Mutating a minibinder against a DUF2288 domain-containing protein

The target is a DUF2288 domain-containing protein from Gammaproteobacteria.

Target sequence: MSVLDDPNLDLESRLNGQTGRIGWHELERYYARGVVRQVAKGLDLIAVGKAIIDNDQTQVEAWINNEQLRVPEDDQALAWHERNAELWALVIAPWVLVQEA

Starting binder sequence: SFKEFKEKLKIFFEKLIKELEELLKKIPKSEKKKRELIKRKIEIYKNYKENIDKMNYAMILEILYNGYIPSPKEKKELIEELKKLGN

A model of the two together, with the target as the first chain:
Amino acid sequence: MSVLDDPNLDLESRLNGQTGRIGWHELERYYARGVVRQVAKGLDLIAVGKAIIDNDQTQVEAWINNEQLRVPEDDQALAWHERNAELWALVIAPWVLVQEA
Amino acid sequence: SFKEFKEKLKIFFEKLIKELEELLKKIPKSEKKKRELIKRKIEIYKNYKENIDKMNYAMILEILYNGYIPSPKEKKELIEELKKLGN
Repeated sequence: MSVLDDPNLDLESRLNGQTGRIGWHELERYYARGVVRQVAKGLDLIAVGKAIIDNDQTQVEAWINNEQLRVPEDDQALAWHERNAELWALVIAPWVLVQEA
Repeated sequence: SFKEFKEKLKIFFEKLIKELEELLKKIPKSEKKKRELIKRKIEIYKNYKENIDKMNYAMILEILYNGYIPSPKEKKELIEELKKLGN
């Protein structure tokens, strides 16, 4: 069992600096803490994470204003909950970035 | 300065927490769902306060846009103030 699959490790420990496919039921506690952000399908998830780390405020603001980097609404979270959706996830502490496949 | 803005923002989130804590005192314990939503907001603001010192400009800008600030006027004012520091 790899570190990525260990149910006893938190998400930050499992996805430190890399993407992974994570079921929504595991992501829900991060959503409850207000740290989940959804990245639009047309963007490169790693490139978005890098722009945030590199403090590219112009690019980050552009994505926010185009609704390409946003908080999932509660009805979206409910839909993901009902089917335990698998999402691409990337941890950029304190954020957890997610993207639909 | 950006450091002074971060301290202002911690005070701002603490104010929101206190307002929600006072609101909880007025909501009957039988209203479990309503109380849970308020408690969630309190935990979100506490998490933001705890992490502000580690955040760069882009991270701060993002929480001002997306971080559940209930007053559109205060949200706009905080964003404008941050942008003046970056220019």

All structures and binding changes described here are computed predictions, and none has been checked by experiment.

1. What does I44F/A58G do to the starting binder, our first parent? Result: predicted affinity is much lower. In the parent, Ala58 on helix 3 rests against target Asn55, Gln57 and Val60, and its backbone hydrogen-bonds to that asparagine. Glycine loses the bond and most of the packing. Phe44, on the binder's helix 2, adds contact with target Ala32, while binder Arg40 and Glu62 lose hydrogen bonds. A flexible glycine or a bulky ring could each be responsible, and neither is kept.

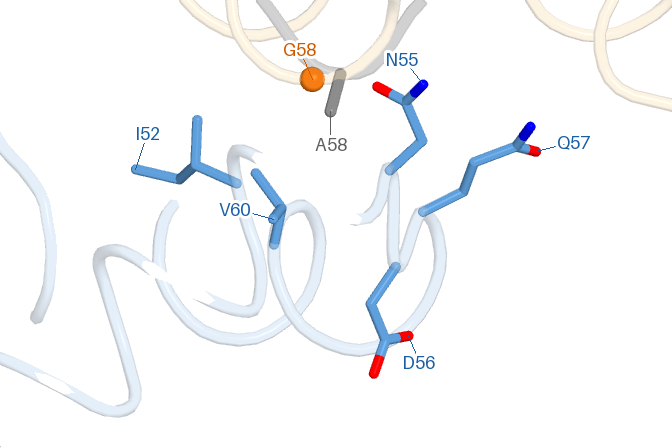
A58G near target Asn55, Gln57 and Val60, with the old side chain in gray, the new one in orange and target residues in blue. Here and below, any dashes link polar atoms that lie close in one sampled model; only those that persist from model to model count as bonds in the text.

2. How does E62Y fare on its own? Result: this mutant is expected to be a far weaker binder. The parent's Glu62 forms a salt bridge with target Arg37, hydrogen-bonds to target Trp95 and touches target Ile64. The mutant cannot be placed reliably on the target, so its contacts are unknown. One possibility is that a large, rigid ring does not fit among these side chains.

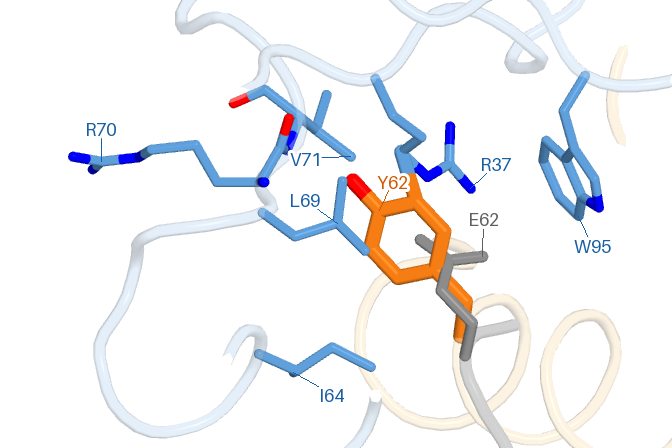
E62Y among target Arg37, Ile64, Leu69 and Trp95.

3. What happens with A58K/L61Q? Result: the pair is predicted to be very harmful. Binder Ala58 normally sits close against the target, and binder Leu61 leans on target Glu61. The mutations put a long, charged side chain at the first site and a polar one at the second. Crowding by lysine is plausible, but there is no dependable model of the complex to show it.

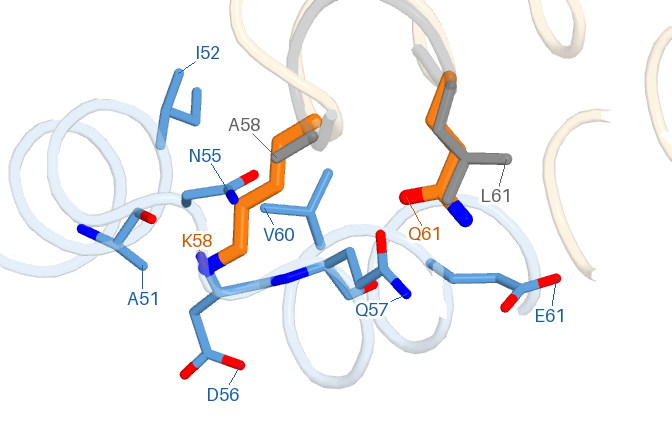
A58K/L61Q laid onto the parent's pose, near target Asn55, Gln57, Val60 and Glu61.

4. Where does N47I/N66E take the design? Result: predicted affinity is far lower. The parent's Asn47 only grazes target Arg33 and Val35, and its Asn66 lies against target Val71. These modest contacts do not explain so large a drop, and the mutant's position on the target is too uncertain to help.

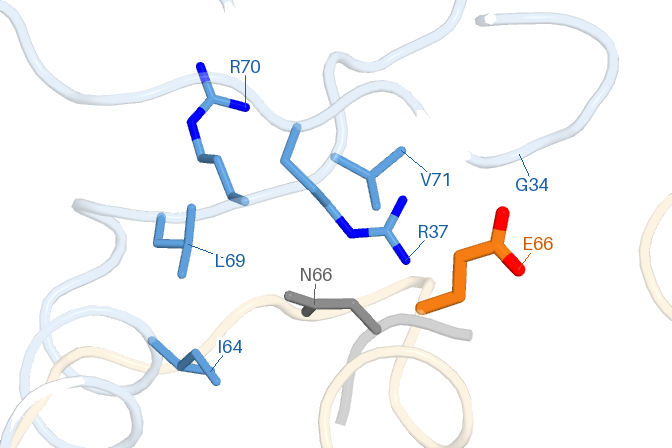
N66E superimposed on the parent's pose, beside target Arg37, Ile64, Arg70 and Val71.

5. What is the effect of R40L/K83R? Result: the mutant is expected to be a weaker binder. Binder Leu40 still touches target Ala32, but a hydrocarbon cannot replace arginine's hydrogen bonds to the backbone of target Tyr31 and Ala32. On the binder's helix 4, Arg83 preserves lysine's salt bridge with target Glu61. The lost bonds are the visible change, though the cost could come from either mutation.

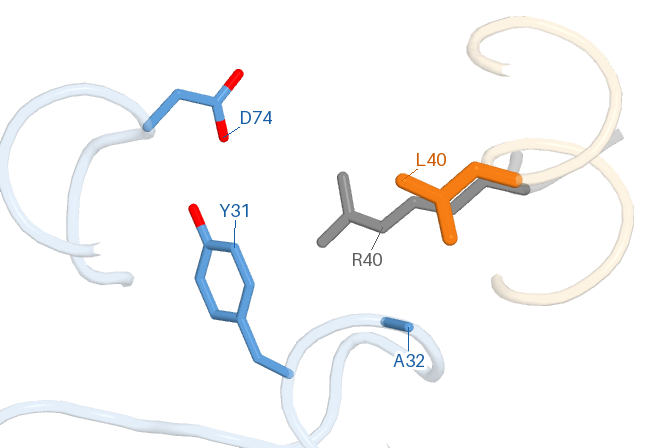
R40L next to target Tyr31, Ala32 and Asp74.

6. How does Y65S/N66E compare with the parent? Result: it is predicted to be harmful. Binder Tyr65 hydrogen-bonds to target Glu61 and lies across both that residue and Ile64, whereas the short serine keeps only the isoleucine contact. Binder Glu66 touches target Arg70 as well as Val71, without forming a salt bridge. Elsewhere in the binder, Arg40 and Glu62 lose hydrogen bonds and Tyr48 gains one, so the cause may extend beyond the missing ring.

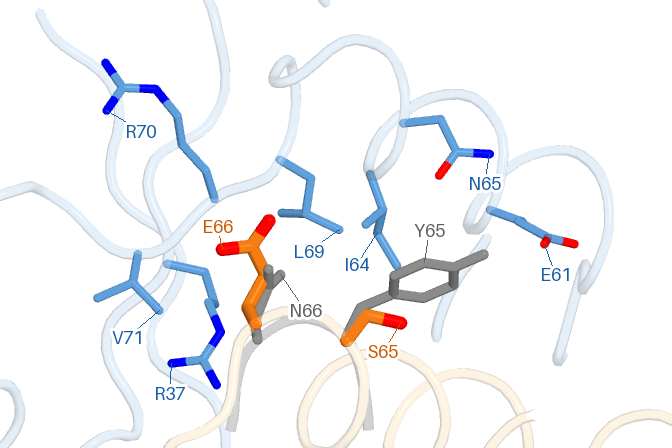
Y65S/N66E with target Glu61, Ile64, Arg70 and Val71.

7. What about R40L/I44L? Result: the pair is predicted to be harmless, with no clear gain, and the parent stays. Binder Leu40 again gives up arginine's bonds to the target backbone, and binder Leu44 touches target Gly34 but no longer Arg33. Meanwhile, binder Tyr48 bonds to target Arg37 and binder Met55 reaches target Pro94. Either the lost bonds matter little or the other changes compensate.

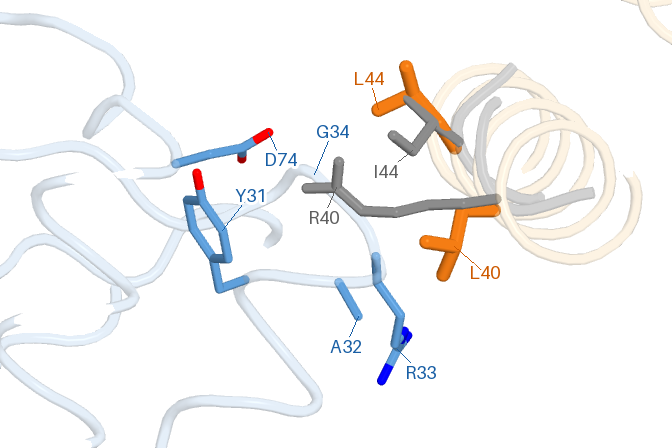
R40L/I44L along target Tyr31, Ala32, Arg33 and Gly34.

8. Which way does Y48S/N66W move the prediction? Result: predicted affinity is lower. The parent's Tyr48 reaches from helix 2 to hydrogen-bond with the backbone of target Gly34, while serine makes no lasting contact. Binder Trp66 spreads over target Ile64, Arg70 and Val71, but binder Glu62 loses its bond to target Trp95. The added packing apparently fails to cover the losses, and the tryptophan may carry its own cost.

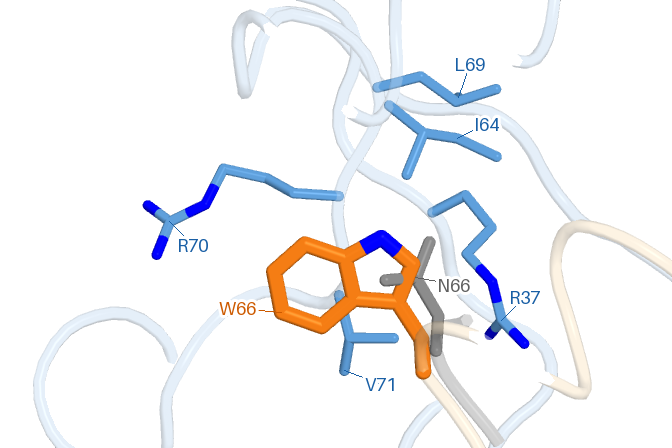
N66W beside target Ile64, Arg70 and Val71.

9. What does E62A/N66Q do? Result: the mutant is expected to be a stronger binder, and it becomes the parent. Binder Ala62 still touches target Trp95 but gives up the hydrogen bond to it and the salt bridge with target Arg37. One helical turn away, binder Gln66, a carbon longer than asparagine, hydrogen-bonds to target Arg37 and the backbone of target Leu69 while resting on target Ile64 and Val71. Glutamine seems to take over as the arginine's partner, although this mutant cannot divide the credit between its mutations.

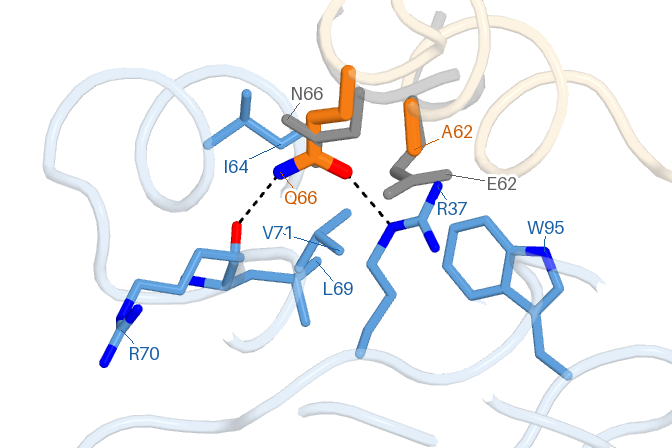
E62A/N66Q among target Arg37, Ile64, Leu69, Val71 and Trp95.

10. How does the new parent respond to E43D? Result: predicted affinity is about the same, and the mutation is not carried forward. Neither glutamate nor aspartate at binder position 43 holds a steady contact with the target. Shortening such a side chain while keeping its charge probably leaves the interface undisturbed.

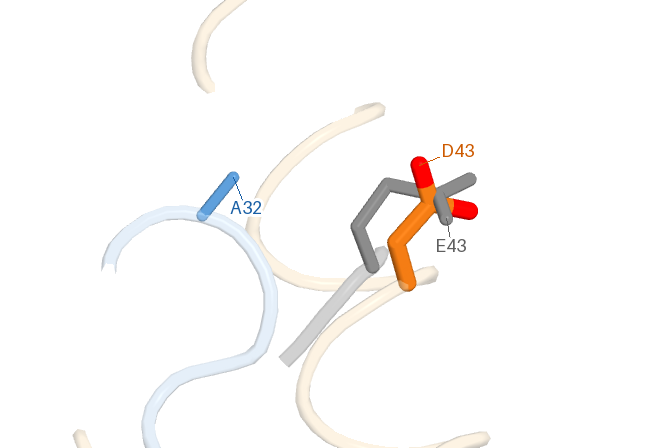
E43D with target Ala32.

11. What comes of N51E/L82F? Result: the pair is predicted to be helpful, and both mutations join the parent. Binder Glu51 lies against target Pro94 as asparagine did, and Phe82 on the binder's helix 4 just brushes target Gln57. Binder Leu61 gains contact with target Gln57, as does binder Ile63 with target Trp95. The mutated residues explain little directly, so the benefit may come from helix 3 settling more closely.

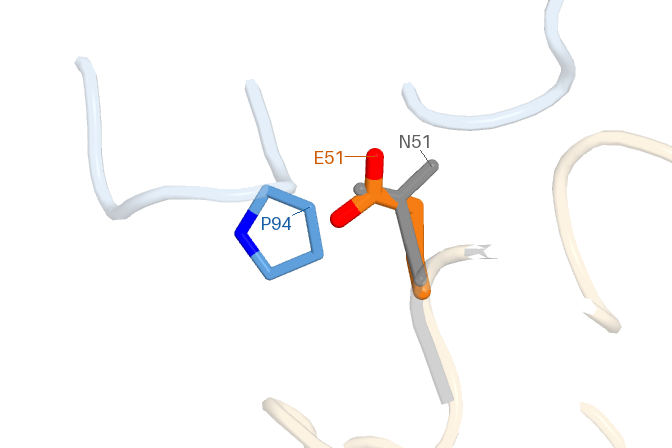
N51E beside target Pro94.

12. What happens when Y48E/M55D is added? Result: predicted affinity is much lower. Binder Glu48 loses tyrosine's hydrogen bond and packing at target Gly34. In the binder's loop between helices 2 and 3, Met55 rests on target Pro94, but aspartate leaves that ring and only skims target Asn55. Both sites trade a large, mostly nonpolar side chain for an acid, which probably prefers water to these surfaces.

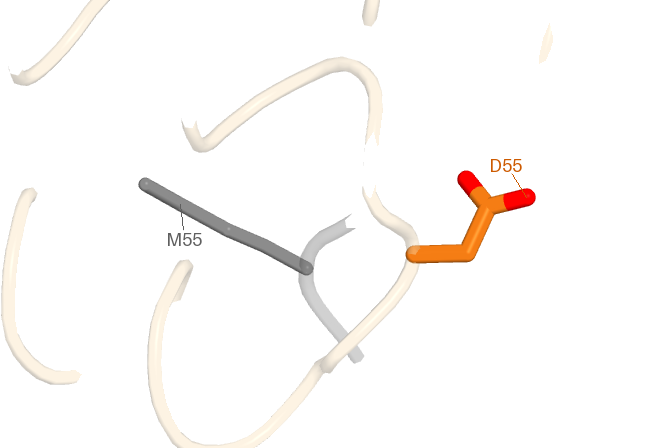
M55D with the parent laid onto the mutant's pose and no target residue near enough to draw.

13. How does Q66E/F82A fare? Result: this mutant is expected to be a weaker binder. Binder Glu66 loses glutamine's hydrogen bonds to target Arg37 and Leu69, instead touching target Arg70 and bonding to the backbone of target Val71. Glutamate has a similar shape but lacks the amide hydrogens that can bond to a backbone carbonyl, which may explain the shift. Binder Ala82 also loses the light touch on target Gln57 and could share the blame.

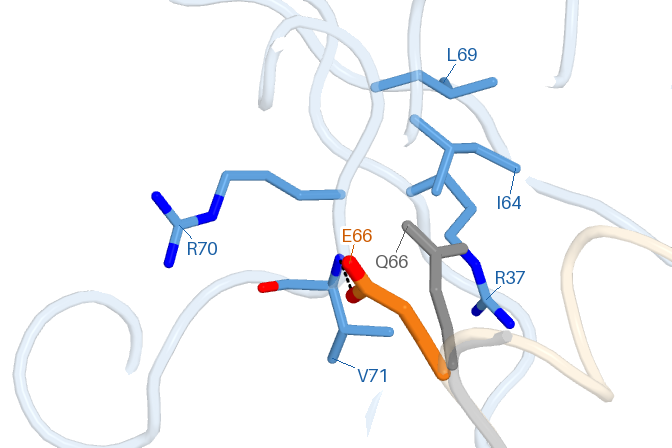
Q66E near target Arg37, Leu69, Arg70 and Val71.

14. What is the effect of Y48F/Y65A? Result: the combination is predicted to be harmful. Binder Phe48 keeps its ring on target Gly34 but has no hydroxyl for the backbone hydrogen bond. Binder Ala65 loses target Glu61 altogether and scarcely reaches target Ile64. Each tyrosine offers both packing and a hydrogen bond, though their separate worth cannot be read from this pair.

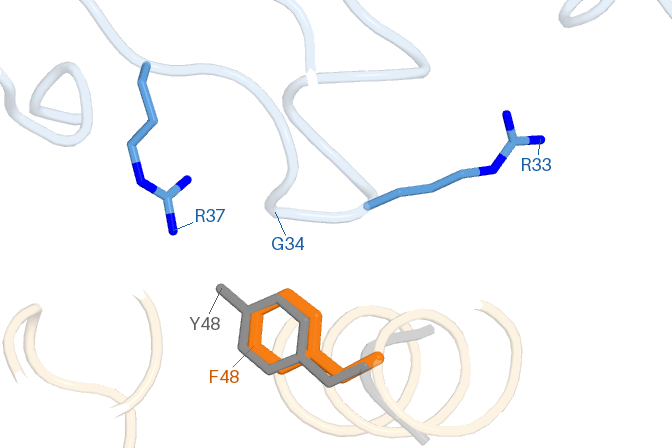
Y48F with target Arg33, Gly34 and Arg37.

15. What about Y48D/Q66A? Result: predicted affinity is far lower than the parent's. Binder Asp48 has no stable contact with the target, and binder Ala66 is too short to do more than graze glutamine's former partners. Binder Asn47 also loses its hold on target Arg33. Binder Arg40 regains its bonds to the backbone of target Tyr31 and Ala32, which apparently cannot make up for weakening two sites at once.

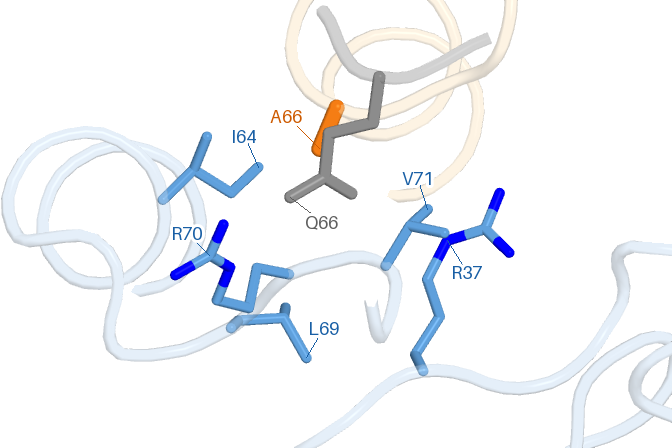
Q66A among target Arg37, Ile64, Leu69 and Val71.

16. How does I44F/Q66E compare with the parent? Result: it is expected to be a much weaker binder. The parent's Ile44 sits on target Gly34, and its Gln66 bridges target Arg37 and Leu69. No trustworthy arrangement emerges for the mutant, so its contacts cannot supply a reason. Both mutations have appeared in other unfavorable pairs, which casts suspicion on each without isolating either.

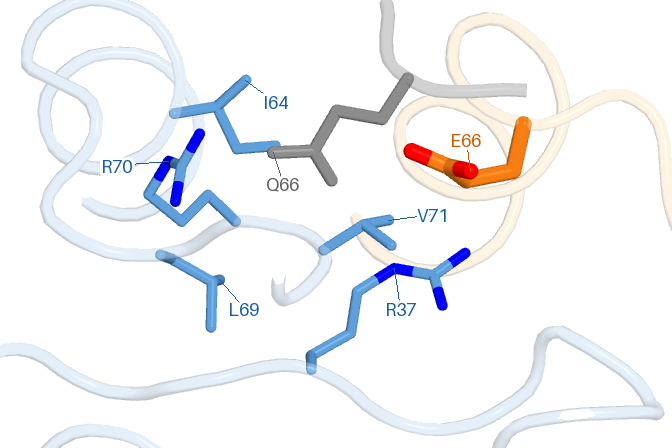
Q66E beside target Arg37, Ile64, Leu69 and Val71.

17. What does I44Q do alone? Result: the mutation is predicted to be harmful. Binder Gln44 keeps isoleucine's contact with target Gly34, adds target Arg33 and hydrogen-bonds to the backbone of target Ala32. These gains do not explain the outcome. Perhaps stripping water from a flexible, polar side chain costs more than the new bond returns.

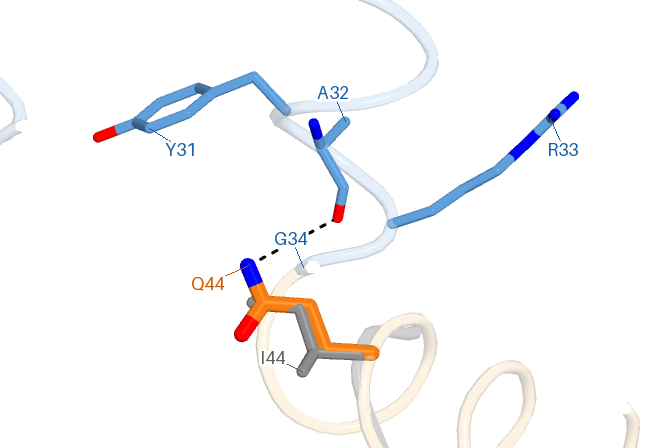
I44Q along target Ala32, Arg33 and Gly34.

18. What happens with A62L? Result: predicted affinity is higher, and the mutation is kept. Binder Ala62 touches only target Trp95, whereas leucine also reaches target Ile64 and Leu69. Binder Met55 gains contact with the same tryptophan, while binder Met59 and Leu61 lose some packing. Leucine appears to fill a hydrophobic hollow that alanine leaves partly empty. Tyrosine, tried in the starting binder, may be too large or rigid for that space.

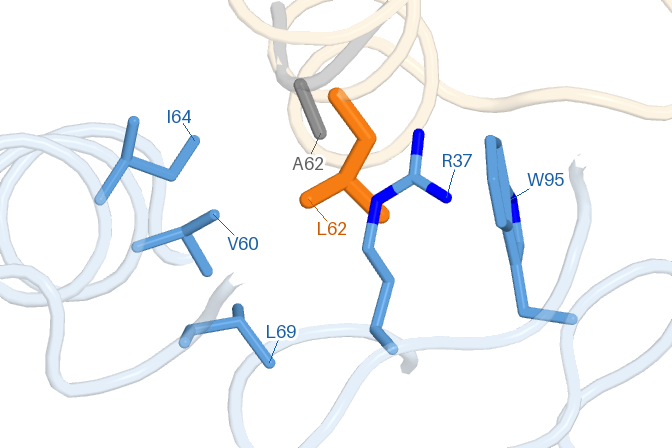
A62L among target Ile64, Leu69 and Trp95.

The best design overall carries N51E/E62L/N66Q/L82F relative to the start. Its predicted affinity is much higher than the starting binder's, and its interface is modelled with confidence.

Final binder sequence: SFKEFKEKLKIFFEKLIKELEELLKKIPKSEKKKRELIKRKIEIYKNYKEEIDKMNYAMILLILYQGYIPSPKEKKELIEEFKKLGN

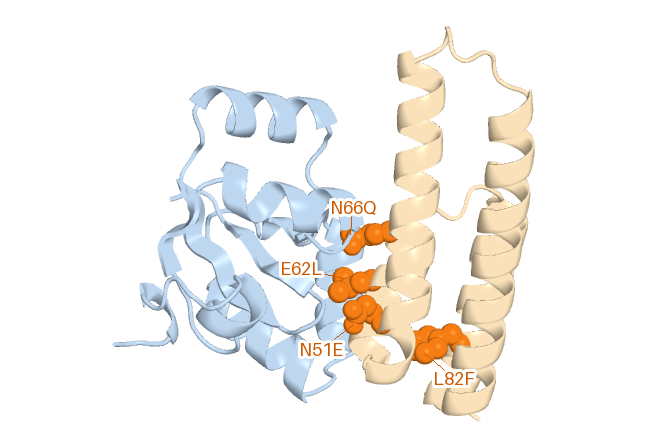
The whole final complex, with the target in pale blue, the binder in pale orange and side chains that differ from the start as orange spheres.

What does this target want from a binder? Along helix 3, the predictions favor a medium-sized hydrophobic residue at position 62, where leucine meets target Ile64, Leu69 and Trp95. This is the only gain traced to a single mutation. Beside it they favor glutamine at 66, whose amide links target Arg37 with the backbone of target Leu69. The favored designs also keep a small alanine at 58, close to target Asn55 and Val60, and a tyrosine at 65 for target Glu61 and Ile64. Binder Met59 and Ile63 add packing on target Trp95, though neither is varied here.

On helix 2 and the following loop, the predictions favor an aliphatic residue at 44 and tyrosine at 48, both against target Gly34, with methionine at 55 over target Pro94 and Trp95. Binder Glu51 and Phe82 are favored as a pair. Binder position 43 tolerates either acid, and position 40 accepts leucine when 44 is also leucine.

The predictions argue most directly against tyrosine at binder position 62 and glutamine at 44. With less certainty, because the evidence comes from paired mutations, they also discourage acids at 48, 55 and 66, phenylalanine at 44, glycine or lysine at 58, and small replacements for the binder's Tyr48 and Tyr65.